# Changes to a nanobody designed against thioredoxin

The target was thioredoxin from Bacteroidota.

Target sequence: MTQVTDSNYKEILSANAVCMFDFSATWCGPCKKLAPIVEEVAKEYEGRAFVGKVDVDDSPEFTDLVGVRNVPTVVFYKNGELQADRLIGASDKSALTAKLNALL

Starting nanobody (VHH), numbered sequentially along the chain: QVQLQESGGGLVQAGGSLRLSCAASGSLSSTSPMGWYRQAPGKQRELVAVIGKRALYLADSVKGRFTISRDNAKNTVYLQMDSLRPEDTAVYYCNAKDLSGSRYEYWGQGTQVTVSS

This is the structural model for those sequences.
């Protein structure tokens, strides 16, 4: 799963019509539990949507731009536009895929 | 070596508020994650909240009622507990993680919070 950073997020947004970003932190146990679920979604949507993770401590610019304060938080972009709906806290795979499917 | 000192626990009626404080002394970095766990009688210790450098986690059971914050100058983390319920009754433990090379984890002695109906 691709690591999204302050140095590459603009390129990722311009290259992919639909993006899902998992904002997380290394100290966040629930983020660790969510990560394998996000990885499954990344594999299933390869070629249709970009799925990546953002470390909020390593990528403060993108984190502040998106307005993430709580981890884990999953956000969505369509055609370079941040979507209003986001998933804060524990999420299951069906919640993630439902949001992605609505944007495809 | 890091020592964590909790304060602010006590007895409160349901619907009331308490503010817990945890001051870190010693060589803890101001960017080290700090947070709160709680343990009710006969239950396993559970994570309540953690605040890092830029972001935080709150357990679903306390979202909308509890707020975690940090004063980096004092190396102190706070847990503001509003709309308290009897199920919030527990010993609350401060926790800090040193993410430097040693990766030590530190715990306070705990402070009792009791919420009466």
């Amino acid at each position: 799963m691709t690591q999204v950073t302050d140095s590459n997020y603009k390129e990722i947004l311009s290259a992919n019509a639909v993006c899902m970003f998992d904002f997380s932190a290394t100290w966040c146990g629930p983020c660790k539990k969510l990560a394998p679920i996000v990885e499954e979604v990344a594999k299933e949507y390869e070629g249709r949507a970009f799925v990546g993770k953002v470390d909020v401590d390593d990528s403060p610019e993108f984190t502040d731009l998106v307005g993430v304060r709580n981890v884990p938080t999953v956000v969505f972009y369509k055609n370079g536009e941040l979507q209003a709906d986001r998933l804060i806290g524990a999420s299951d795979k069906s919640a993630l895929t439902a949001k992605l499917n609505a944007l495809l | 070596q890091v020592q964590l000192q909790e304060s602010g626990g006590g007895l409160v009626q349901a619907g009331g508020s308490l503010r817990l404080s945890c001051a870190a002394s010693g060589s803890l970095s101001s960017t080290s994650p700090m947070g709160w766990y709680r343990q009710a009688p006969g239950k396993q210790r559970e994570l309540v909240a953690v605040i890092g450098k830029r972001a935080l986690y709150l357990a679903d059971s306390v979202k909308g009622r509890f707020t975690i914050s940090r004063d980096n100058a004092k190396n102190t983390v706070y847990l503001q507990m509003d709309s308290l319920r009897p199920e919030d009754t527990a010993v609350y433990y401060c926790n800090a993680k040193d993410l430097s090379g040693s990766r030590y984890e530190y715990w306070g002695q705990g402070t009792q919070v009791t919420v009466s109906s």

All structures and binding effects described here are model predictions and should not be taken as experimental results.

## Mutant 1: R54L

The starting design served as the first template, meaning the best design so far. Its Arg54, in CDR2, formed a salt bridge with the target's Asp64, rested against Pro60 and made a hydrogen bond from its backbone to Arg69. With leucine in its place, the mutant scored far below the template.

Leu54 touched the target's Pro60 and Thr63, but both polar interactions were gone, and the neighbouring binder residues shifted their contacts. A hydrocarbon side chain cannot pair with a carboxylate, so losing the salt bridge was probably the main cost.

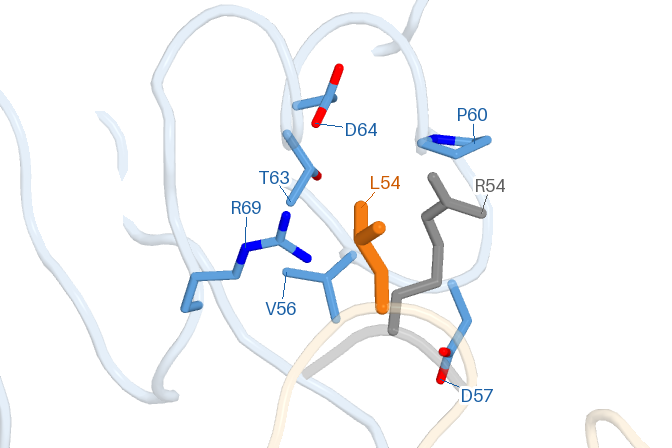
R54L near the target's Pro60, Thr63, Asp64 and Arg69, with the old side chain in gray, the new one in orange and target residues in blue. Here and below, any dashes link polar atoms that lie close in one sampled model; only those that persist from model to model count as bonds in the text.

## Mutant 2: V50A

Val50 in CDR2, which lay against the target's Trp27, was shortened to alanine. This mutant scored about level with the template, which was retained.

Ala50 still reached Trp27, suggesting that a methyl group was enough here. The binder's Tyr57 picked up the target's Val71, while a few CDR2 contacts lapsed, including the backbone hydrogen bond from Arg54 to the target's Arg69. That bond therefore appeared dispensable.

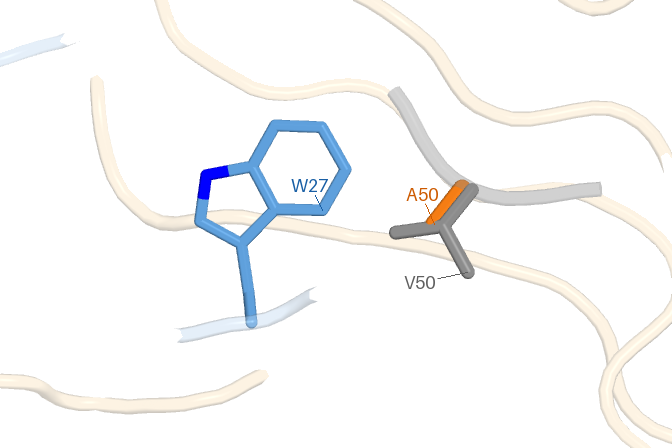
V50A beside the target's Trp27.

## Mutant 3: G52S

Gly52 in CDR2 only grazed the target's Trp27. Replacing it with serine gave a score far below the template's.

Ser52 packed against Trp27 and hydrogen-bonded to the target's Asp57, so the contacts did not explain the drop. Glycine can adopt backbone angles and fit spaces that other residues cannot, and the loop may have relied on that freedom.

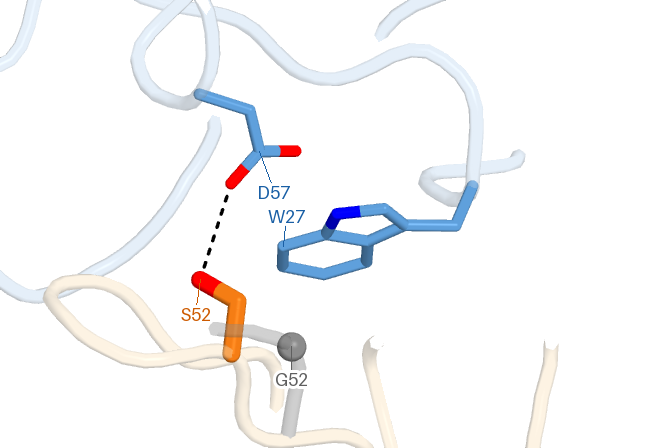
G52S with the target's Trp27 and Asp57.

## Mutant 4: L56T, L58Y and S102Y

Leu56 in CDR2 made backbone-to-backbone hydrogen bonds with the target's Arg69 and Val71, and packed against Arg69 and Asn70. It became threonine, while Leu58 in CDR2 and Ser102 in CDR3, neither in lasting contact with the target, became tyrosines. Together, these changes scored far below the template.

Thr56 kept the backbone pairing but exchanged the packing for hydrogen bonds to Asn70 and the Arg69 backbone. Tyr58 brushed Asn70, Tyr102 made no consistent contact, and the binder's Arg54 lost its backbone bond to Arg69. Reduced packing at position 56 was a plausible cause, although the three changes could not be separated.

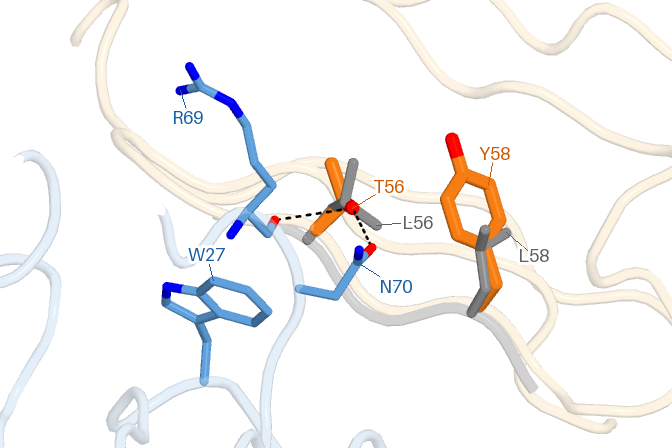
L56T and L58Y with the target's Trp27, Arg69 and Asn70.

## Mutant 5: P33K

Pro33 in CDR1 sat against the target's Trp27 and was changed to lysine. The score fell far below that of the template.

The mutant could not be placed reliably on the target, so no new contacts could be assigned. Proline both stiffens a loop and offers a compact nonpolar surface to an aromatic ring. A long, flexible, charged lysine probably served neither purpose.

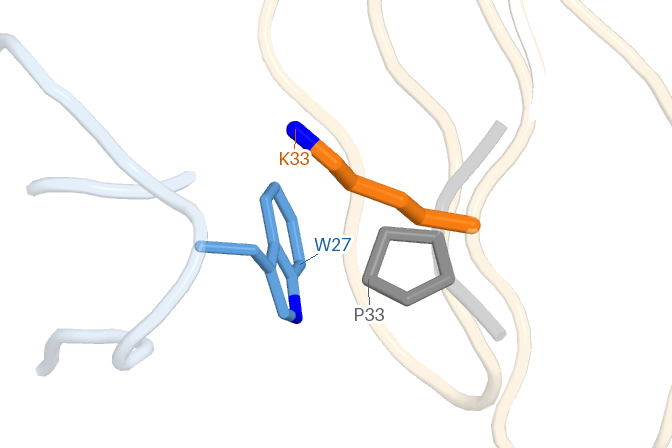
P33K next to the target's Trp27.

## Mutant 6: L56Y

Here tyrosine replaced Leu56, the binder residue that paired with the backbone of the target's Arg69 and Val71 and lay against Arg69 and Asn70. The mutant scored much the same as the template and was not carried forward.

Tyr56 preserved all of these interactions, although the binder's Arg54 lost its backbone bond and Ala55 lost touch with the target's Val71. An aromatic ring apparently covered this surface about as well as leucine did.

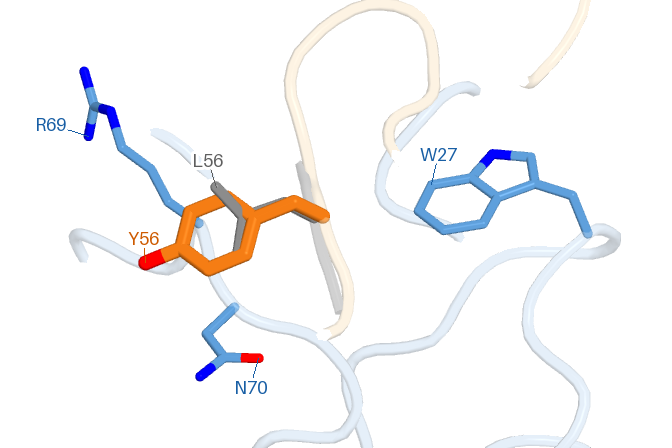
L56Y near the target's Trp27, Arg69 and Asn70.

## Mutant 7: A55Q

Ala55 in CDR2 touched only the target's Val71. When it was lengthened to glutamine, the mutant scored above the template and took its place.

Gln55 reached the target's Trp27, Val56, Thr63, Arg69 and Val71, and hydrogen-bonded to the backbone of Val68. The binder's Arg54 gave up its contact with Pro60. Glutamine probably suited this pocket because its methylene groups filled space that alanine had left empty, while its amide found a polar backbone partner.

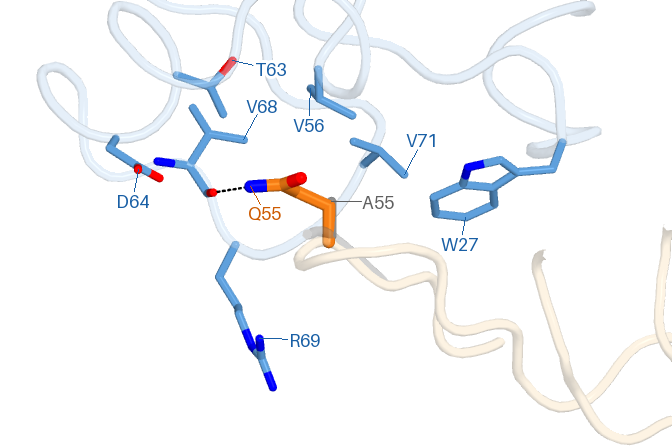
A55Q among the target's Trp27, Val56, Thr63, Val68, Arg69 and Val71.

## Mutant 8: L56S

In the template carrying Gln55, Leu56 paired with the backbone of the target's Arg69 and Val71 and packed against Arg69. Serine at this position scored below the template.

Ser56 kept the backbone bonds and added a hydrogen bond to the target's Asn70, but no longer packed against Arg69. As with threonine in mutant 4, a small hydroxyl side chain seemed a poor exchange for nonpolar bulk, perhaps because a hydrogen bond near the surface must compete with water.

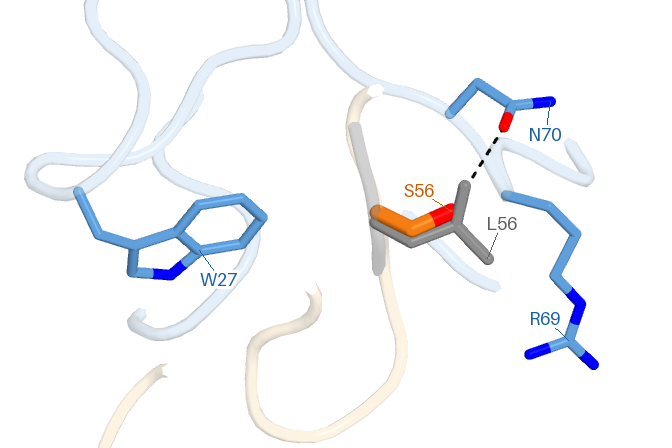
L56S near the target's Trp27, Arg69 and Asn70.

## Mutant 9: Q55F

The binder's Gln55, nestled among the target's Trp27, Val56, Thr63, Arg69 and Val71 and bonded to the Val68 backbone, was replaced by phenylalanine. This put the score far below the template's.

No dependable binding orientation emerged. The rigid ring may have been too broad for the pocket, and it had no polar group to offer Val68.

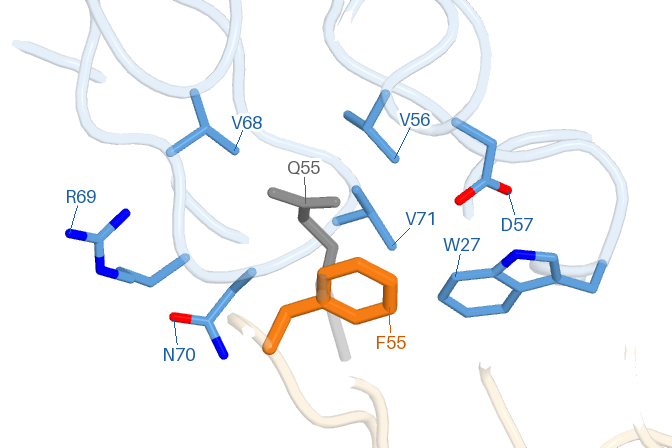
Q55F with the target's Trp27, Val56, Val68, Arg69 and Val71.

## Mutant 10: Y57M

Tyr57 in CDR2 rested on the target's Pro30 and was exchanged for methionine. The mutant scored on a par with the template, which stayed in place.

Met57 kept Pro30 and also reached the target's Trp27 and Val71. The position evidently did not need an aromatic ring, but touching more residues brought no clear benefit. The cost of ordering a flexible side chain may have offset the added packing.

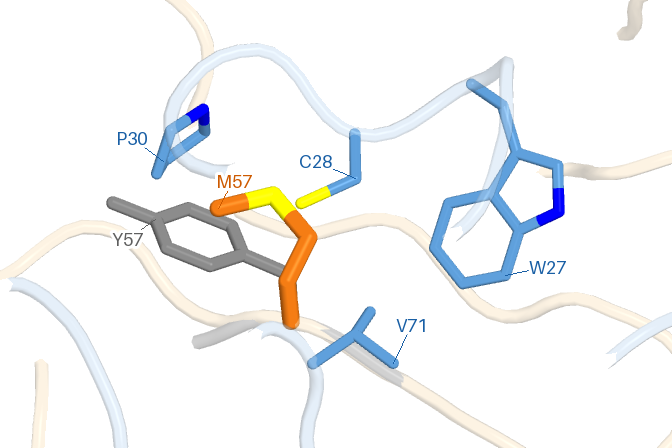
Y57M with the target's Trp27, Cys28, Pro30 and Val71.

## Mutant 11: Q55L

Leucine was substituted for the binder's Gln55, which filled the pocket beside the target's Val56 and Val71 and hydrogen-bonded to the Val68 backbone. The result scored far below the template.

As with phenylalanine, the predicted placement was too uncertain to interpret. Leucine is close to glutamine in size, so bulk alone was an unlikely explanation. The pocket more probably favored glutamine's slender shape and polar tip.

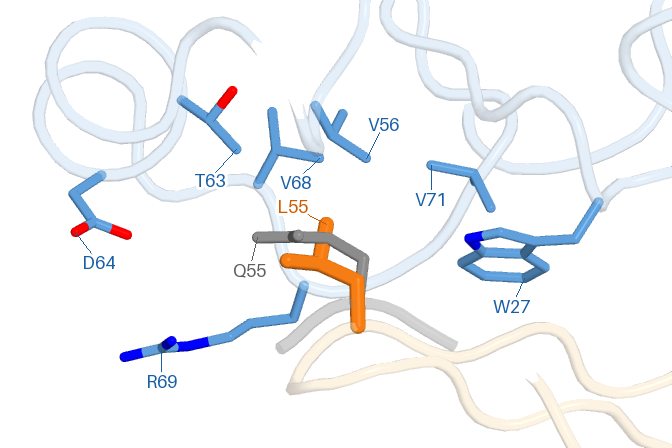
Q55L among the target's Trp27, Val56, Thr63, Val68, Arg69 and Val71.

## Mutant 12: I51W, G52V and Y57H

Three CDR2 residues changed together. Ile51, with no persistent target contact, became tryptophan; Gly52, at the edge of the target's Trp27, became valine; and Tyr57, on the target's Pro30, became histidine. This combination scored far below the template.

The model found no convincing arrangement for the complex. Losing Gly52 was a reasonable suspect after mutant 3, but the bulky tryptophan or the more polar histidine could also have been responsible.

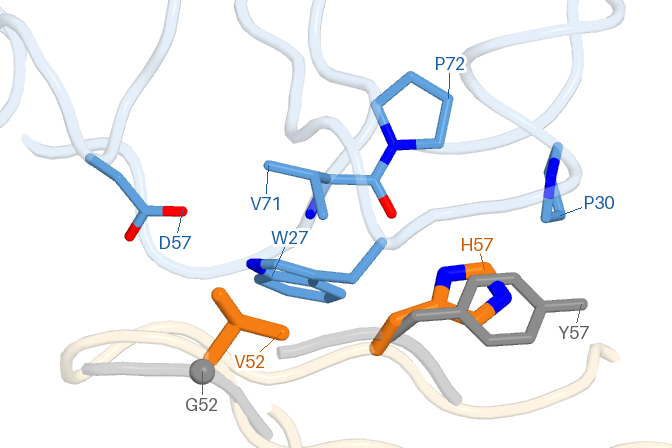
Y57H and G52V laid onto the template's pose, with the target's Trp27, Pro30, Asp57 and Val71.

## Mutant 13: S32L, L56F and R103P

Leu56, paired with the backbone of the target's Arg69 and Val71 and packed against Arg69, became phenylalanine. Ser32 in CDR1 became leucine and Arg103 in CDR3 became proline; neither had been in regular contact with the target. Scoring above the template, this mutant became the new one, with all three changes carried forward.

Phe56 kept the backbone bonds and covered both Arg69 and Asn70. Leu32 and Pro103 stayed clear of sustained contact, but Leu99 in CDR3 now met the target's Trp27. The ring may have helped, or the other changes may have repositioned the loops. No single change could be credited, especially as tyrosine at position 56 had made little difference earlier.

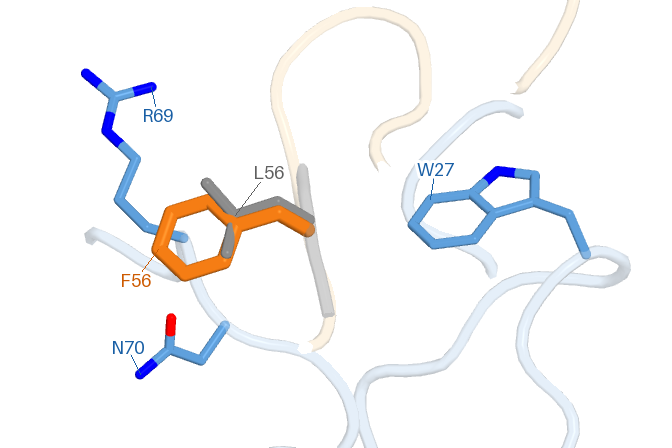
L56F near the target's Trp27, Arg69 and Asn70.

## Mutant 14: G52R

The binder's Gly52, still only skimming the target's Trp27, was changed to arginine. The mutant scored below the template.

Arg52 packed against the target's Trp27 and Asp57 and formed a salt bridge with Asp57, while the binder's Gln55 lost contact with Thr63. Serine had also gained contacts here and scored lower. Any side chain at this position may have disturbed CDR2, with arginine's charge pairing perhaps recovering part of the cost.

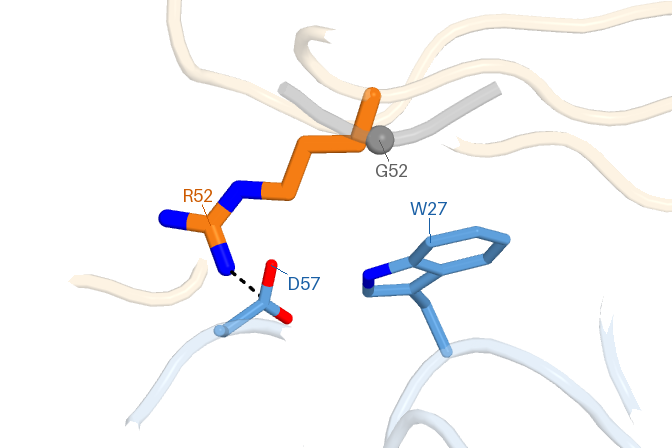
G52R with the target's Trp27 and Asp57.

## Mutant 15: Y57V

The binder's Tyr57, whose ring lay on the target's Pro30, was replaced by valine. This change scored above the template and was adopted.

Val57 packed against the target's Trp27, Cys28 and Pro30, and the framework residue Leu47 also came into contact with Pro30. A compact, branched side chain probably let the binder settle closer to this nonpolar patch. Methionine, on an earlier template, had also reached Trp27 without scoring higher, so snug fit seemed to matter more than that contact alone.

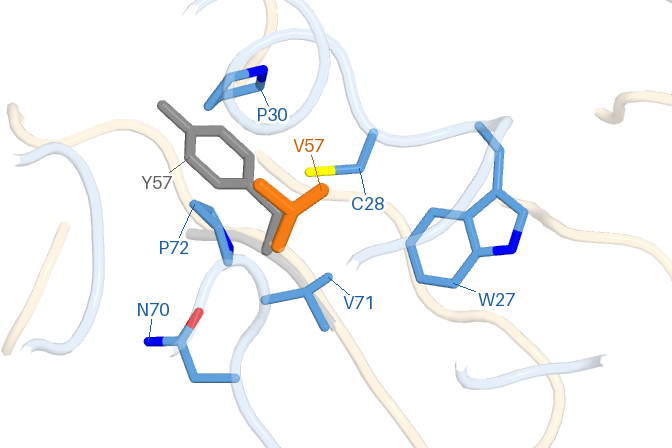
Y57V with the target's Trp27, Cys28, Pro30 and Val71.

## Mutant 16: Q55I, F56P and L99H

The binder's Gln55, in its pocket and bonded to the target's Val68 backbone, became isoleucine. Phe56, paired with the target's Arg69 and Val71, became proline, and Leu99, against the target's Trp27, became histidine. The combined mutant scored below the template.

Ile55 touched the target's Val56, Thr63, Arg69 and Asn70, but lost Trp27, Val71 and the bond to Val68. Pro56 touched Asn70 and kept the backbone bond to Val71, but lost the one to Arg69, as expected of a residue without a backbone NH. His99 stayed on Trp27, and the binder's Lys53 gained packing and hydrogen bonds with the target's Asp57. The losses at positions 55 and 56 probably outweighed these gains, though no change was isolated.

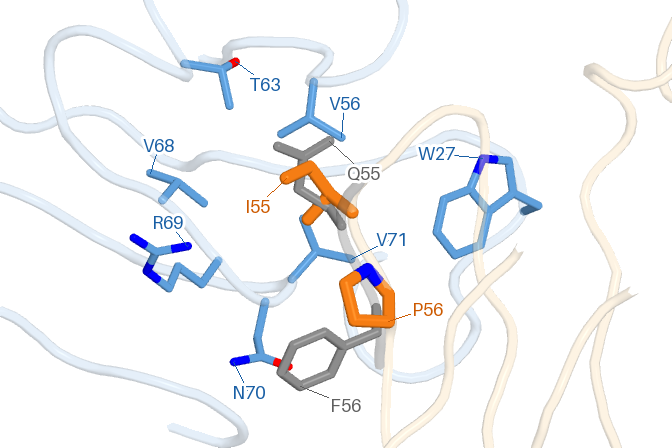
Q55I and F56P with the target's Val56, Thr63, Val68, Arg69, Asn70 and Val71.

## The final design

The best design was mutant 15, which carried S32L, A55Q, L56F, Y57V and R103P. It scored far above the starting nanobody, and its interface was predicted with confidence.

Final sequence: QVQLQESGGGLVQAGGSLRLSCAASGSLSSTLPMGWYRQAPGKQRELVAVIGKRQFVLADSVKGRFTISRDNAKNTVYLQMDSLRPEDTAVYYCNAKDLSGSPYEYWGQGTQVTVSS

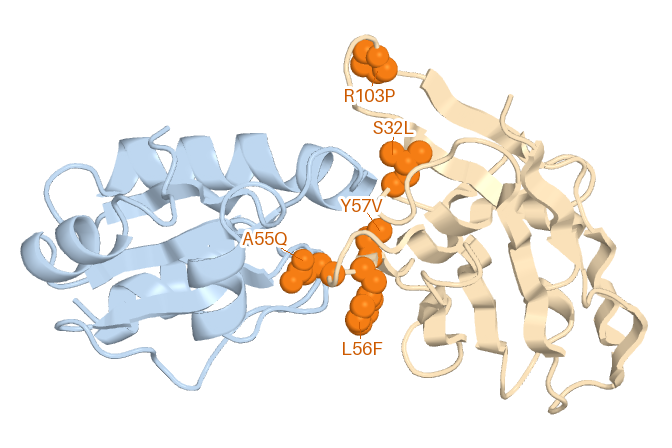
The final complex, with the target in pale blue, the binder in pale orange and side chains that differ from the start as orange spheres.

## What this target wants from a binder

The predictions favored an interface carried mainly by CDR2 positions 54 to 57. Arg54 supplied a positive partner for the target's Asp64, despite lying near the like-charged Arg69. Gln55 combined pocket filling with a hydrogen bond to the target's Val68 backbone. Position 56 did best with a large hydrophobic or aromatic side chain over the target's Arg69 and Asn70, and a backbone able to pair with Arg69 and Val71. At position 57, compact valine suited the target's Trp27, Cys28 and Pro30, with the binder's Leu47 also against Pro30.

The target's Trp27 was the other focus, surrounded by the binder's Pro33, Val50, Lys97 and Leu99, with alanine tolerated at position 50. The predictions favored keeping glycine at 52 and avoiding lysine at 33, leucine at 54, leucine or phenylalanine at 55, and small polar residues at 56. New polar contacts with the target's Asp57 or Asn70 never accompanied a higher score, so the modelled advantage lay in close packing supported by well-placed polar bonds.